Engineer: The target is a glutaredoxin from Chloroflexota, or possibly one domain of it, and the binder is a 67-residue minibinder.

Target sequence: MIKLYRKENSQQADAIEAEFHEMVLGYDREVVDEKSAAQMFGMETRLPVITNNEKVVSGGEIPAYIKELKQLMHDWQLFQGDFCYVDDDGEVC

Starting binder: SSVAEAIKALAEQESEEAYEKLKAIMLKIKKALKSGEGEGNEDYSEDVFALARDAMAKLFQWKVDNL

Predicted structure:
């Protein structure tokens, strides 16, 4: 289960949620403050934080994680039917 | 069929390699079905594609859970 822990007012967290909505990703949203985040994830961790089961993703790791998640969600769309895609031989439908 | 048995085996292997192999198999079957090239071949049938899709749904869930 993917969860997003964020401050109430955060432009970075807003951008992350925009990406989740674009990929039609189901997630839990939780508004917390930095003090609570330090208790949950440790004093070195800053909001926003993405969790997936036991995995904790924060800081500079977030952009790469979002990229991987986008690719996986694109694969899901590919498997759902007559989705067209581009490979070495061009468009496949 | 031998492709159907391979699909079933891949569905039980929770690994990146199994995911990529099954993805390649699905795309090959899809191309064969769209082009008609695999007509009459049980390995490139609508039934085998449905089996591959169901197997991939399982591996996709594993990928999400471990991402």
């Amino acid at each position: 289960m993917i969860k997003l822990y964020r401050k109430e007012n955060s432009q970075q967290a807003d951008a992350i949620e925009a990406e989740f909505h674009e990929m039609v990703l189901g997630y839990d949203r939780e508004v917390v403050d930095e003090k609570s985040a330090a208790q949950m994830f440790g004093m070195e961790t800053r909001l926003p934080v993405i969790t997936n089961n036991e995995k904790v993703v924060s800081g500079g790791e977030i952009p790469a994680y979002i990229k991987e998640l986008k690719q996986l969600m694109h694969d899901w769309q590919l498997f759902q039917g007559d989705f067209c895609y581009v490979d070495d031989d061009g468009e496949v439908c | 069929s031998s492709v159907a048995e391979a699909i079933k085996a891949l569905a039980e292997q929770e690994s990146e390699e199994a995911y990529e192999k099954l993805k390649a198999i699905m795309l090959k079957i899809k191309k064969a079905l769209k082009s008609g090239e695999g007509e009459g071949n049980e390995d490139y049938s609508e039934d085998v594609f449905a089996l591959a899709r169901d197997a991939m749904a399982k591996l996709f869930q594993w990928k999400v859970d471990n991402l």

Where does the binder sit?

Analyst: Every structure and binding effect we discuss is computed, not measured. The site centres on a target helix bearing L72, D75, W76 and F79. The binder's second helix meets D75 and F79 and reaches the loop from Y85 to C93. Its third helix covers L72, W76 and F79, and the end of its chain makes backbone hydrogen bonds to the target's N52, N53 and K55.

Engineer: Imagine the starting binder with L27->H, D65->L and L67->S. How would its affinity compare?

Analyst: Its predicted affinity is far lower. Originally, L27 in the second helix rests on the target's Y85, D65 in the third bonds through backbone to N53, and the terminal L67 lies against Y65, E68 and L69. The variant cannot be placed reliably. Making two contacting leucines polar may cost hydrophobic burial, but no single replacement can be blamed.

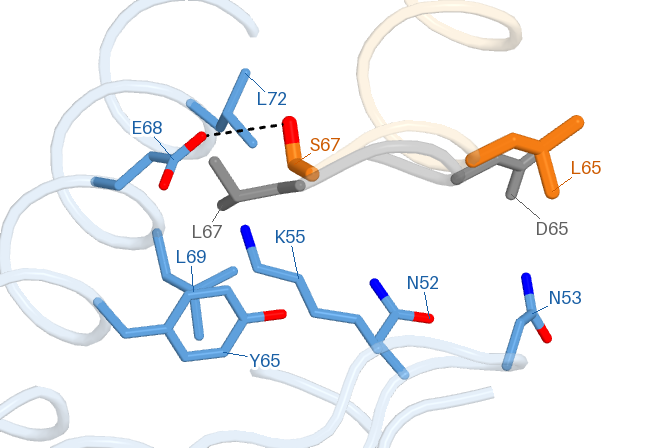
L67->S and D65->L near target N53, K55, Y65, E68 and L69, with old side chains gray, new ones orange and target residues blue. Each close-up shows one of several predicted models, with close polar atoms joined by dashes; the text follows the consensus of the predictions, so the two can differ.

Engineer: Should L27->R, K63->F and L67->F bind worse than the starting design?

Analyst: Yes, worse in the prediction. The binder's K63 originally leans on the target's L72, while L27 and L67 touch opposite ends of the site. Arginine would put a charge where leucine meets the target's Y85, and the phenylalanines add bulk, but with no trustworthy pose these are only possible causes.

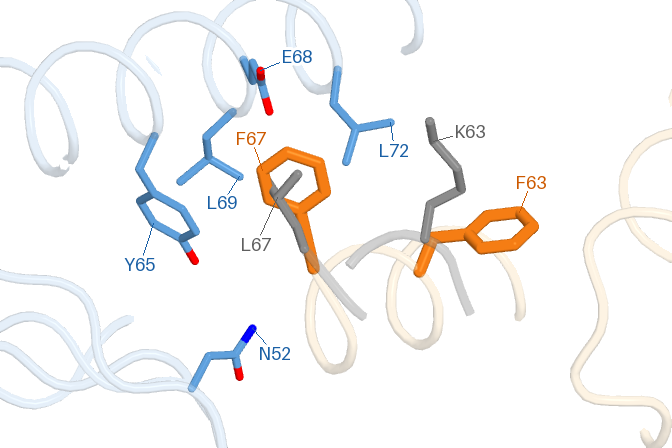
L67->F and K63->F beside target Y65, E68, L69 and L72.

Engineer: What affinity change is expected for K30->P with D65->Y?

Analyst: A predicted decrease. The binder's K30 only grazes the target around G81, and proline makes no lasting contact. The new tyrosine keeps the backbone bond to the target's N53 and adds one to N52. However, the pose shifts: binder K31 loses its salt bridge to D87, and K34 leaves C93. Proline lacks the amide hydrogen a helix needs, so it may distort this stretch.

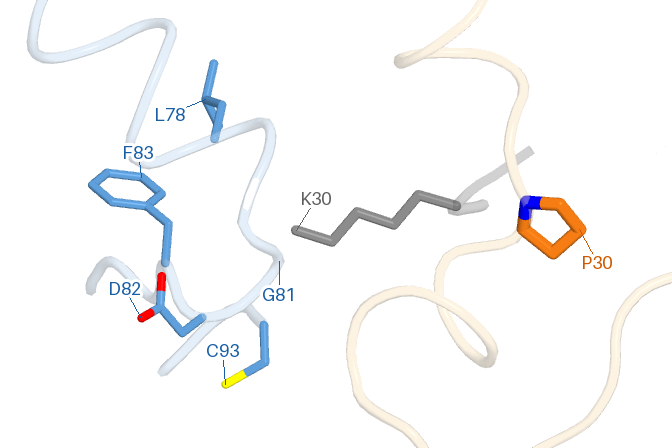
K30->P near target L78, G81, D82, F83 and C93.

Engineer: Can Y19->L, K23->R and A57->V be regarded as beneficial?

Analyst: No, they are predicted to be inconsequential together. In the second helix, position 19 gives up its hydrogen bond to the target's D75, and position 23 moves its salt bridge from D75 to D82. In the third, valine touches the target's W76 as alanine does. The binder shifts, and new packing on the target's F83 may offset losses at D75 and D87.

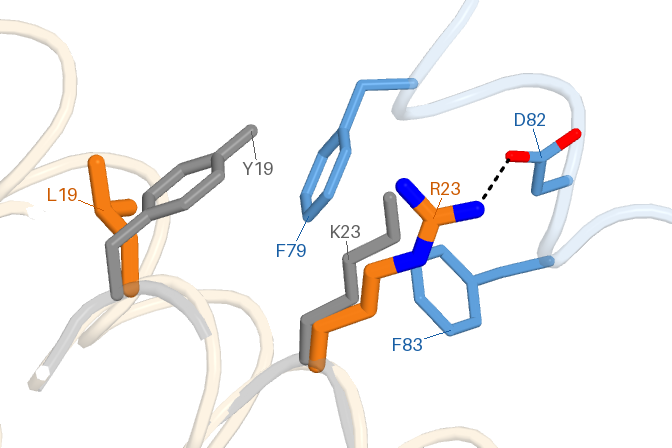
K23->R and Y19->L with target F79, D82 and F83, the old binder laid onto the new pose.

Engineer: Verdict on L27->M, A55->G and D65->N?

Analyst: Neutral for predicted binding, so we keep the starting design. Methionine loses the leucine's contact with the target's Y85 and merely brushes L78. Binder position 55 has no stable contact either way. Asparagine preserves the backbone bond to the target's N53, which suggests that bond needs no acidic side chain.

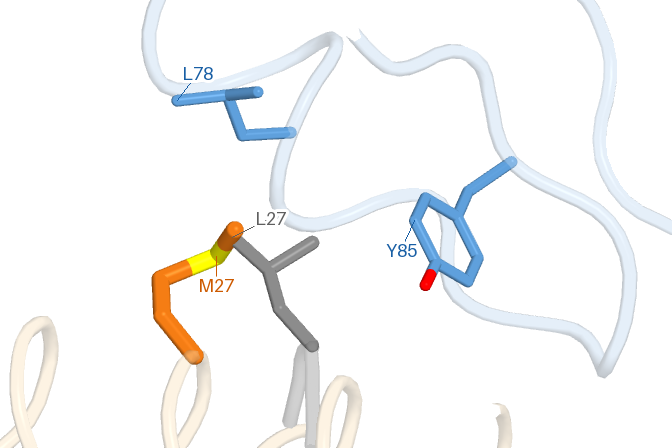
L27->M beside target L78 and Y85.

Engineer: Suppose only A57->M and V64->F change. How does affinity compare?

Analyst: It is predicted to be higher, and this becomes the best design so far. Near the end of the third helix, F64 keeps valine's contacts with the target's L72 and N52 and also reaches I2 and L25. M57 stays on the target's W76, and binder F60 gains contact with F79. Larger nonpolar side chains plausibly cover this hydrophobic surface more fully, though the step does not separate their contributions.

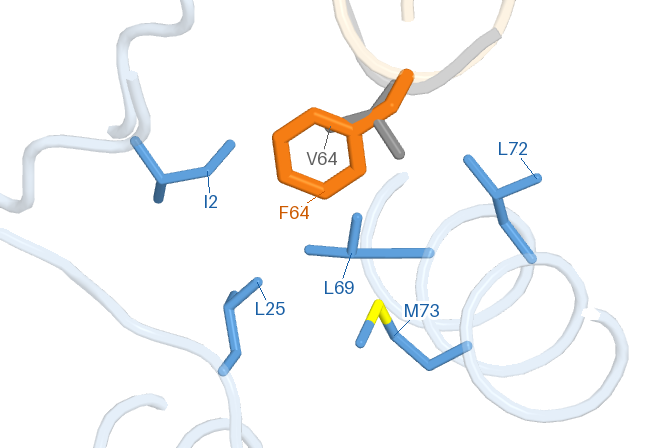
V64->F among target I2, L25, L69, L72 and M73.

Engineer: With that pair carried forward, should adding F60->S, D65->G and L67->F weaken binding?

Analyst: Yes, predicted binding is far worse. The binder's F60 spans the target's L72, W76 and F79 at the centre of the site, and serine is probably too small and polar to substitute. Glycine may also loosen the helix end. The variant has no dependable pose, so its contacts cannot confirm either idea.

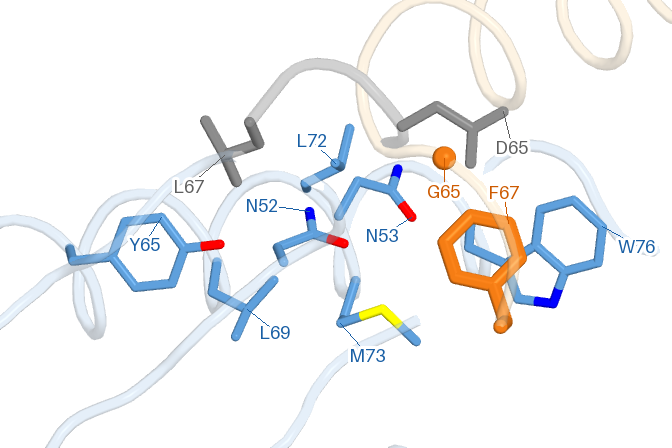
L67->F and D65->G near target N52, N53, Y65 and L69, the variant laid onto the earlier design's pose.

Engineer: What is the expected change for M57->T, F60->Y and K63->F?

Analyst: A decrease in computed affinity. Threonine still touches the target's W76, and F63 still touches L72. Tyrosine adds a hydrogen bond to the target's L72 backbone but lacks phenylalanine's contact with F79, while binder K34 loses its bond to C93. One reading is that a new hydrogen bond does not repay poorer nonpolar coverage.

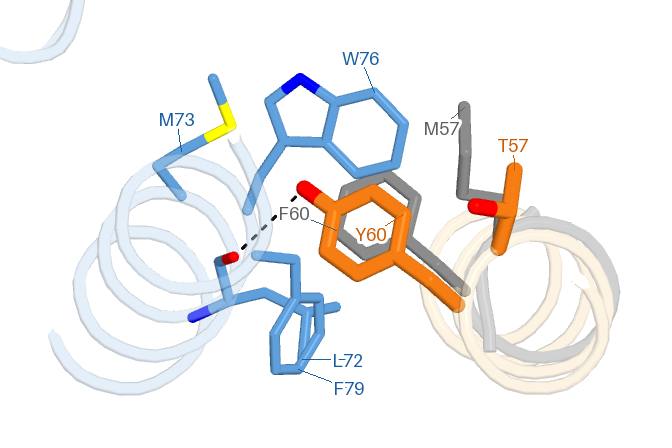
F60->Y and M57->T against target L72, M73, W76 and F79.

Engineer: Do M26->F and F64->L help engage the target?

Analyst: No, modelled binding is about the same. Position 26 in the second helix meets the target's F79 with either side chain. L64 no longer reaches the target's I2 and L25, and contacts with Y85, D89 and C93 are lost. Binder L33 and E46 settle against F83, which may compensate.

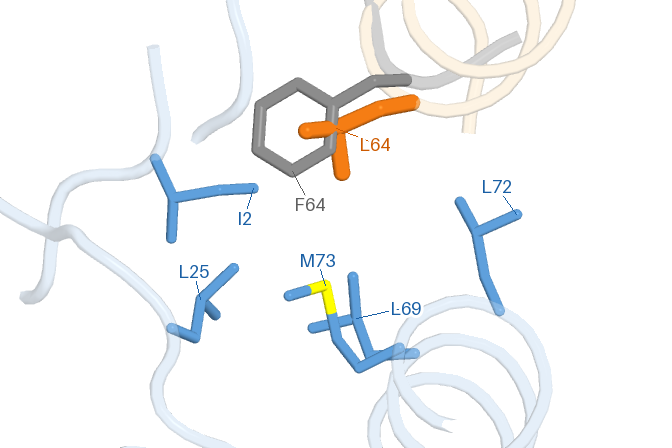
F64->L among target I2, L25, L69, L72 and M73.

Engineer: Your verdict on S2->P, K30->R and F64->L?

Analyst: Detrimental, by prediction. Position 2 in the first helix makes no steady contact before or after, and R30 gains a hydrogen bond to the target's L78 backbone. Leucine again gives up the target's I2 and L25, this time without new packing on F83, and binder F60 loses F79. Those losses may explain the decline, though the proline could contribute.

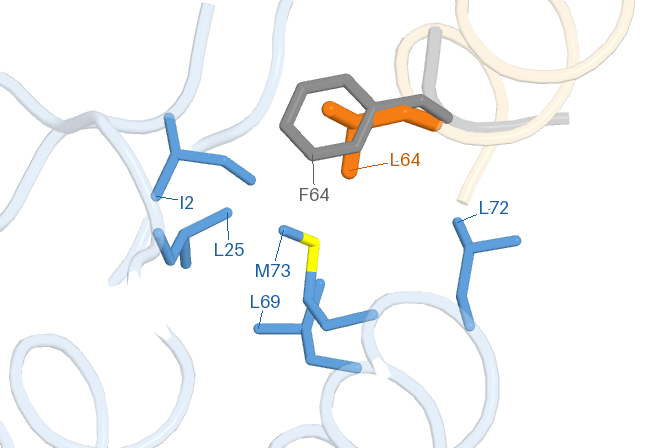
F64->L with target I2, L25 and L72 nearby.

Engineer: Picture the best design so far with M26->L and D65->N. How does it compare?

Analyst: Predicted affinity is comparable, and neither replacement is kept. Leucine maintains contact with the target's F79, and asparagine the backbone bond to N53, although some contacts with Y85, D89 and C93 disappear. Binder position 26 seems to accept several hydrophobic shapes.

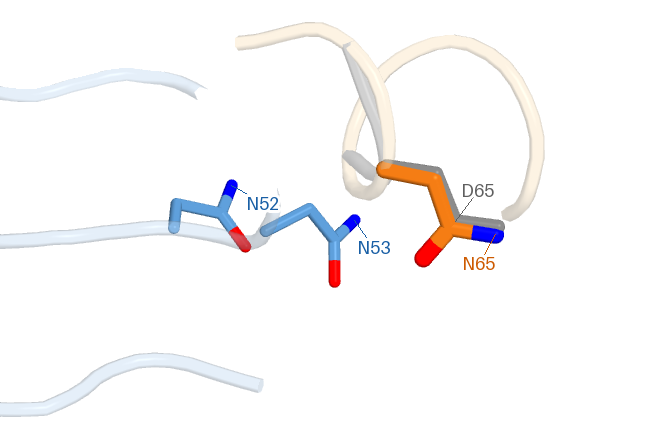
D65->N beside target N52 and N53.

Engineer: Should a variant with K30->R, K34->R and L67->Q bind worse?

Analyst: No, it is predicted to bind better and becomes the best design so far. Where lysine hardly reaches the target, R30 hydrogen-bonds to the L78 backbone. R34 retains the contacts with the target's C93 but drops a salt bridge to D82. Q67 keeps a backbone bond to the target's Y65, loses the one to K55, and lies on E68 and L72, leaving L69. Binder Y19 and M57 both gain contact with F79. Arginine is well suited to bonding backbone carbonyls, but R30 makes this same bond in an earlier losing step, so credit belongs to the combination.

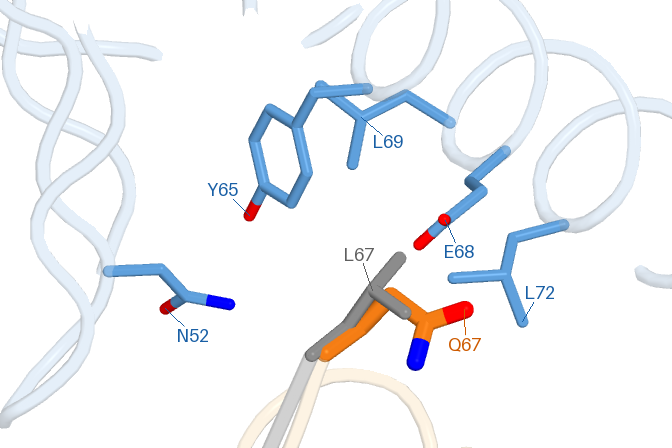
L67->Q near target Y65, E68, L69 and L72.

Engineer: Building on those three, what change is expected from M57->A and Q67->L?

Analyst: A drop in predicted affinity. Both restore starting residues. Alanine touches the target's W76 but not F79, and leucine returns to Y65 and L69. Binder Y19 also loses F79, and R34 its bond to C93. Methionine's reach may matter, though the two reversions are not separated.

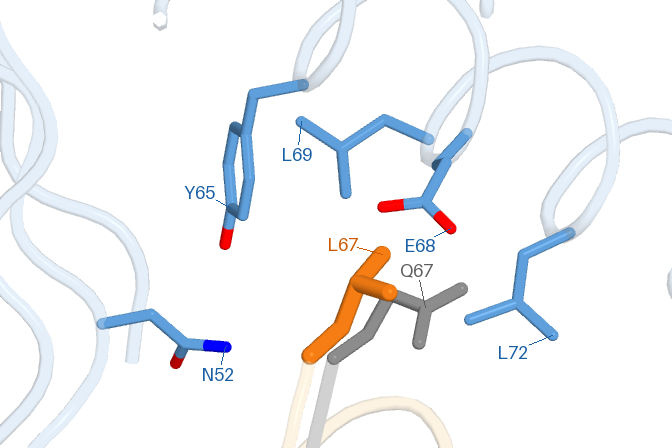
Q67->L beside target Y65, E68, L69 and L72.

Engineer: Can M57->L with F60->L be considered beneficial?

Analyst: No, it is predicted to be strongly detrimental. L57 keeps the target's W76 but loses F79. L60 touches the same residues as phenylalanine, and the binder's second helix even gains contacts, so contacts alone do not explain so large a fall. Perhaps leucine fits the target's aromatic W76 and F79 less closely than a flat ring or flexible methionine does.

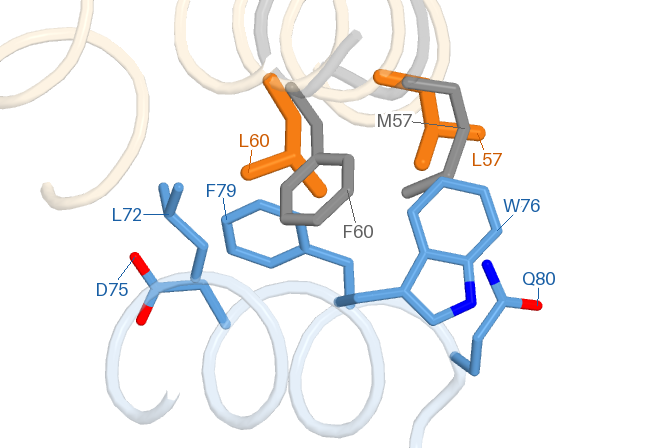
F60->L and M57->L against target L72, W76 and F79.

Engineer: Verdict on L27->F, R30->D and Q67->R?

Analyst: Detrimental to computed binding. F27 adds contacts with the target's F79 and F83, and R67 forms a salt bridge to E68. But D30 loses the bond to the target's L78 backbone, and binder M57 slips off F79. Aspartate's short, negative side chain cannot donate that hydrogen bond, which may help outweigh the gains.

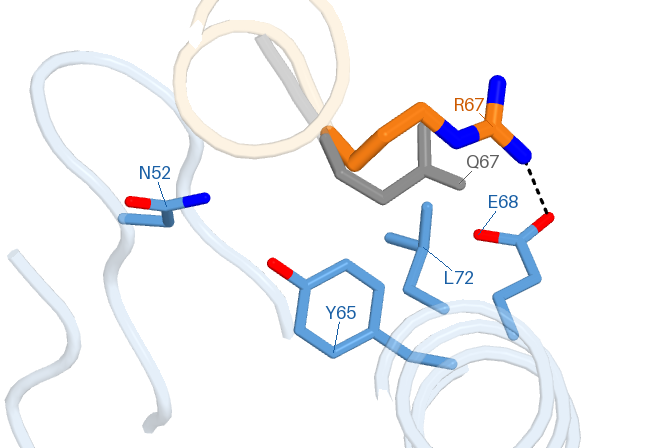
Q67->R near target N52, Y65, E68 and L72.

Engineer: Imagine Y19->F, M57->R and Q67->L on the best design so far. How would affinity compare?

Analyst: It is predicted to be far lower. Without its hydroxyl, binder residue 19 loses the bond to the target's D75, and it moves from F79 to L72. R57 touches the target's W76 but not F79, L67 returns to Y65 and L69, and binder K31 loses D87 and V92. A charge against the aromatic patch is a plausible cost, though not an isolated one.

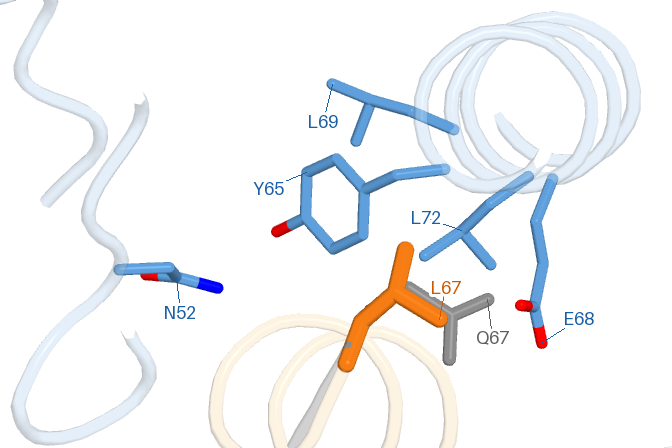
Q67->L with target N52, Y65, E68, L69 and L72.

Engineer: Which design comes out best overall?

Analyst: The one carrying A57->M and V64->F together with K30->R, K34->R and L67->Q. It is predicted to bind far better than the start, with a confidently modelled interface.

Final binder: SSVAEAIKALAEQESEEAYEKLKAIMLKIRKALRSGEGEGNEDYSEDVFALARDAMMKLFQWKFDNQ

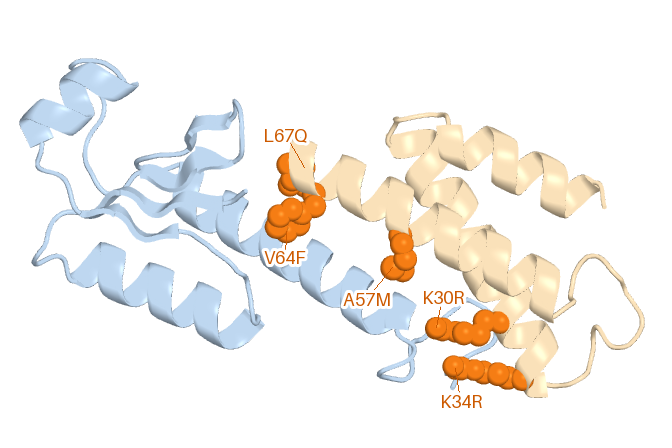
The whole final complex, with the target pale blue, the binder pale orange and side chains that differ from the start as orange spheres.

Engineer: What does this target want from a binder?

Analyst: The predictions favor large nonpolar side chains on the binder's third helix: F60 over the target's L72, W76 and F79, M57 across W76 and F79, and F64 reaching I2 and L25, although leucine at 64 is tolerated in one combination.

On the second helix, they favor hydrophobic residues at 26 and 27, flanked by hydrogen-bond donors and positive charges. Binder Y19 and K23 pair with the target's D75, K31 with its D87 and D89, and R30 and R34 with its backbone at L78 and C93. At the binder's tail the hydrogen bonds use backbone, with aspartate or asparagine acceptable at 65 and glutamine at 67 in the best combination.

They disfavor combinations that replace F60, shrink or charge position 57, or put proline or aspartate at 30. Since every step changes several residues, these preferences are inferences, and an added contact alone does not ensure better predicted binding.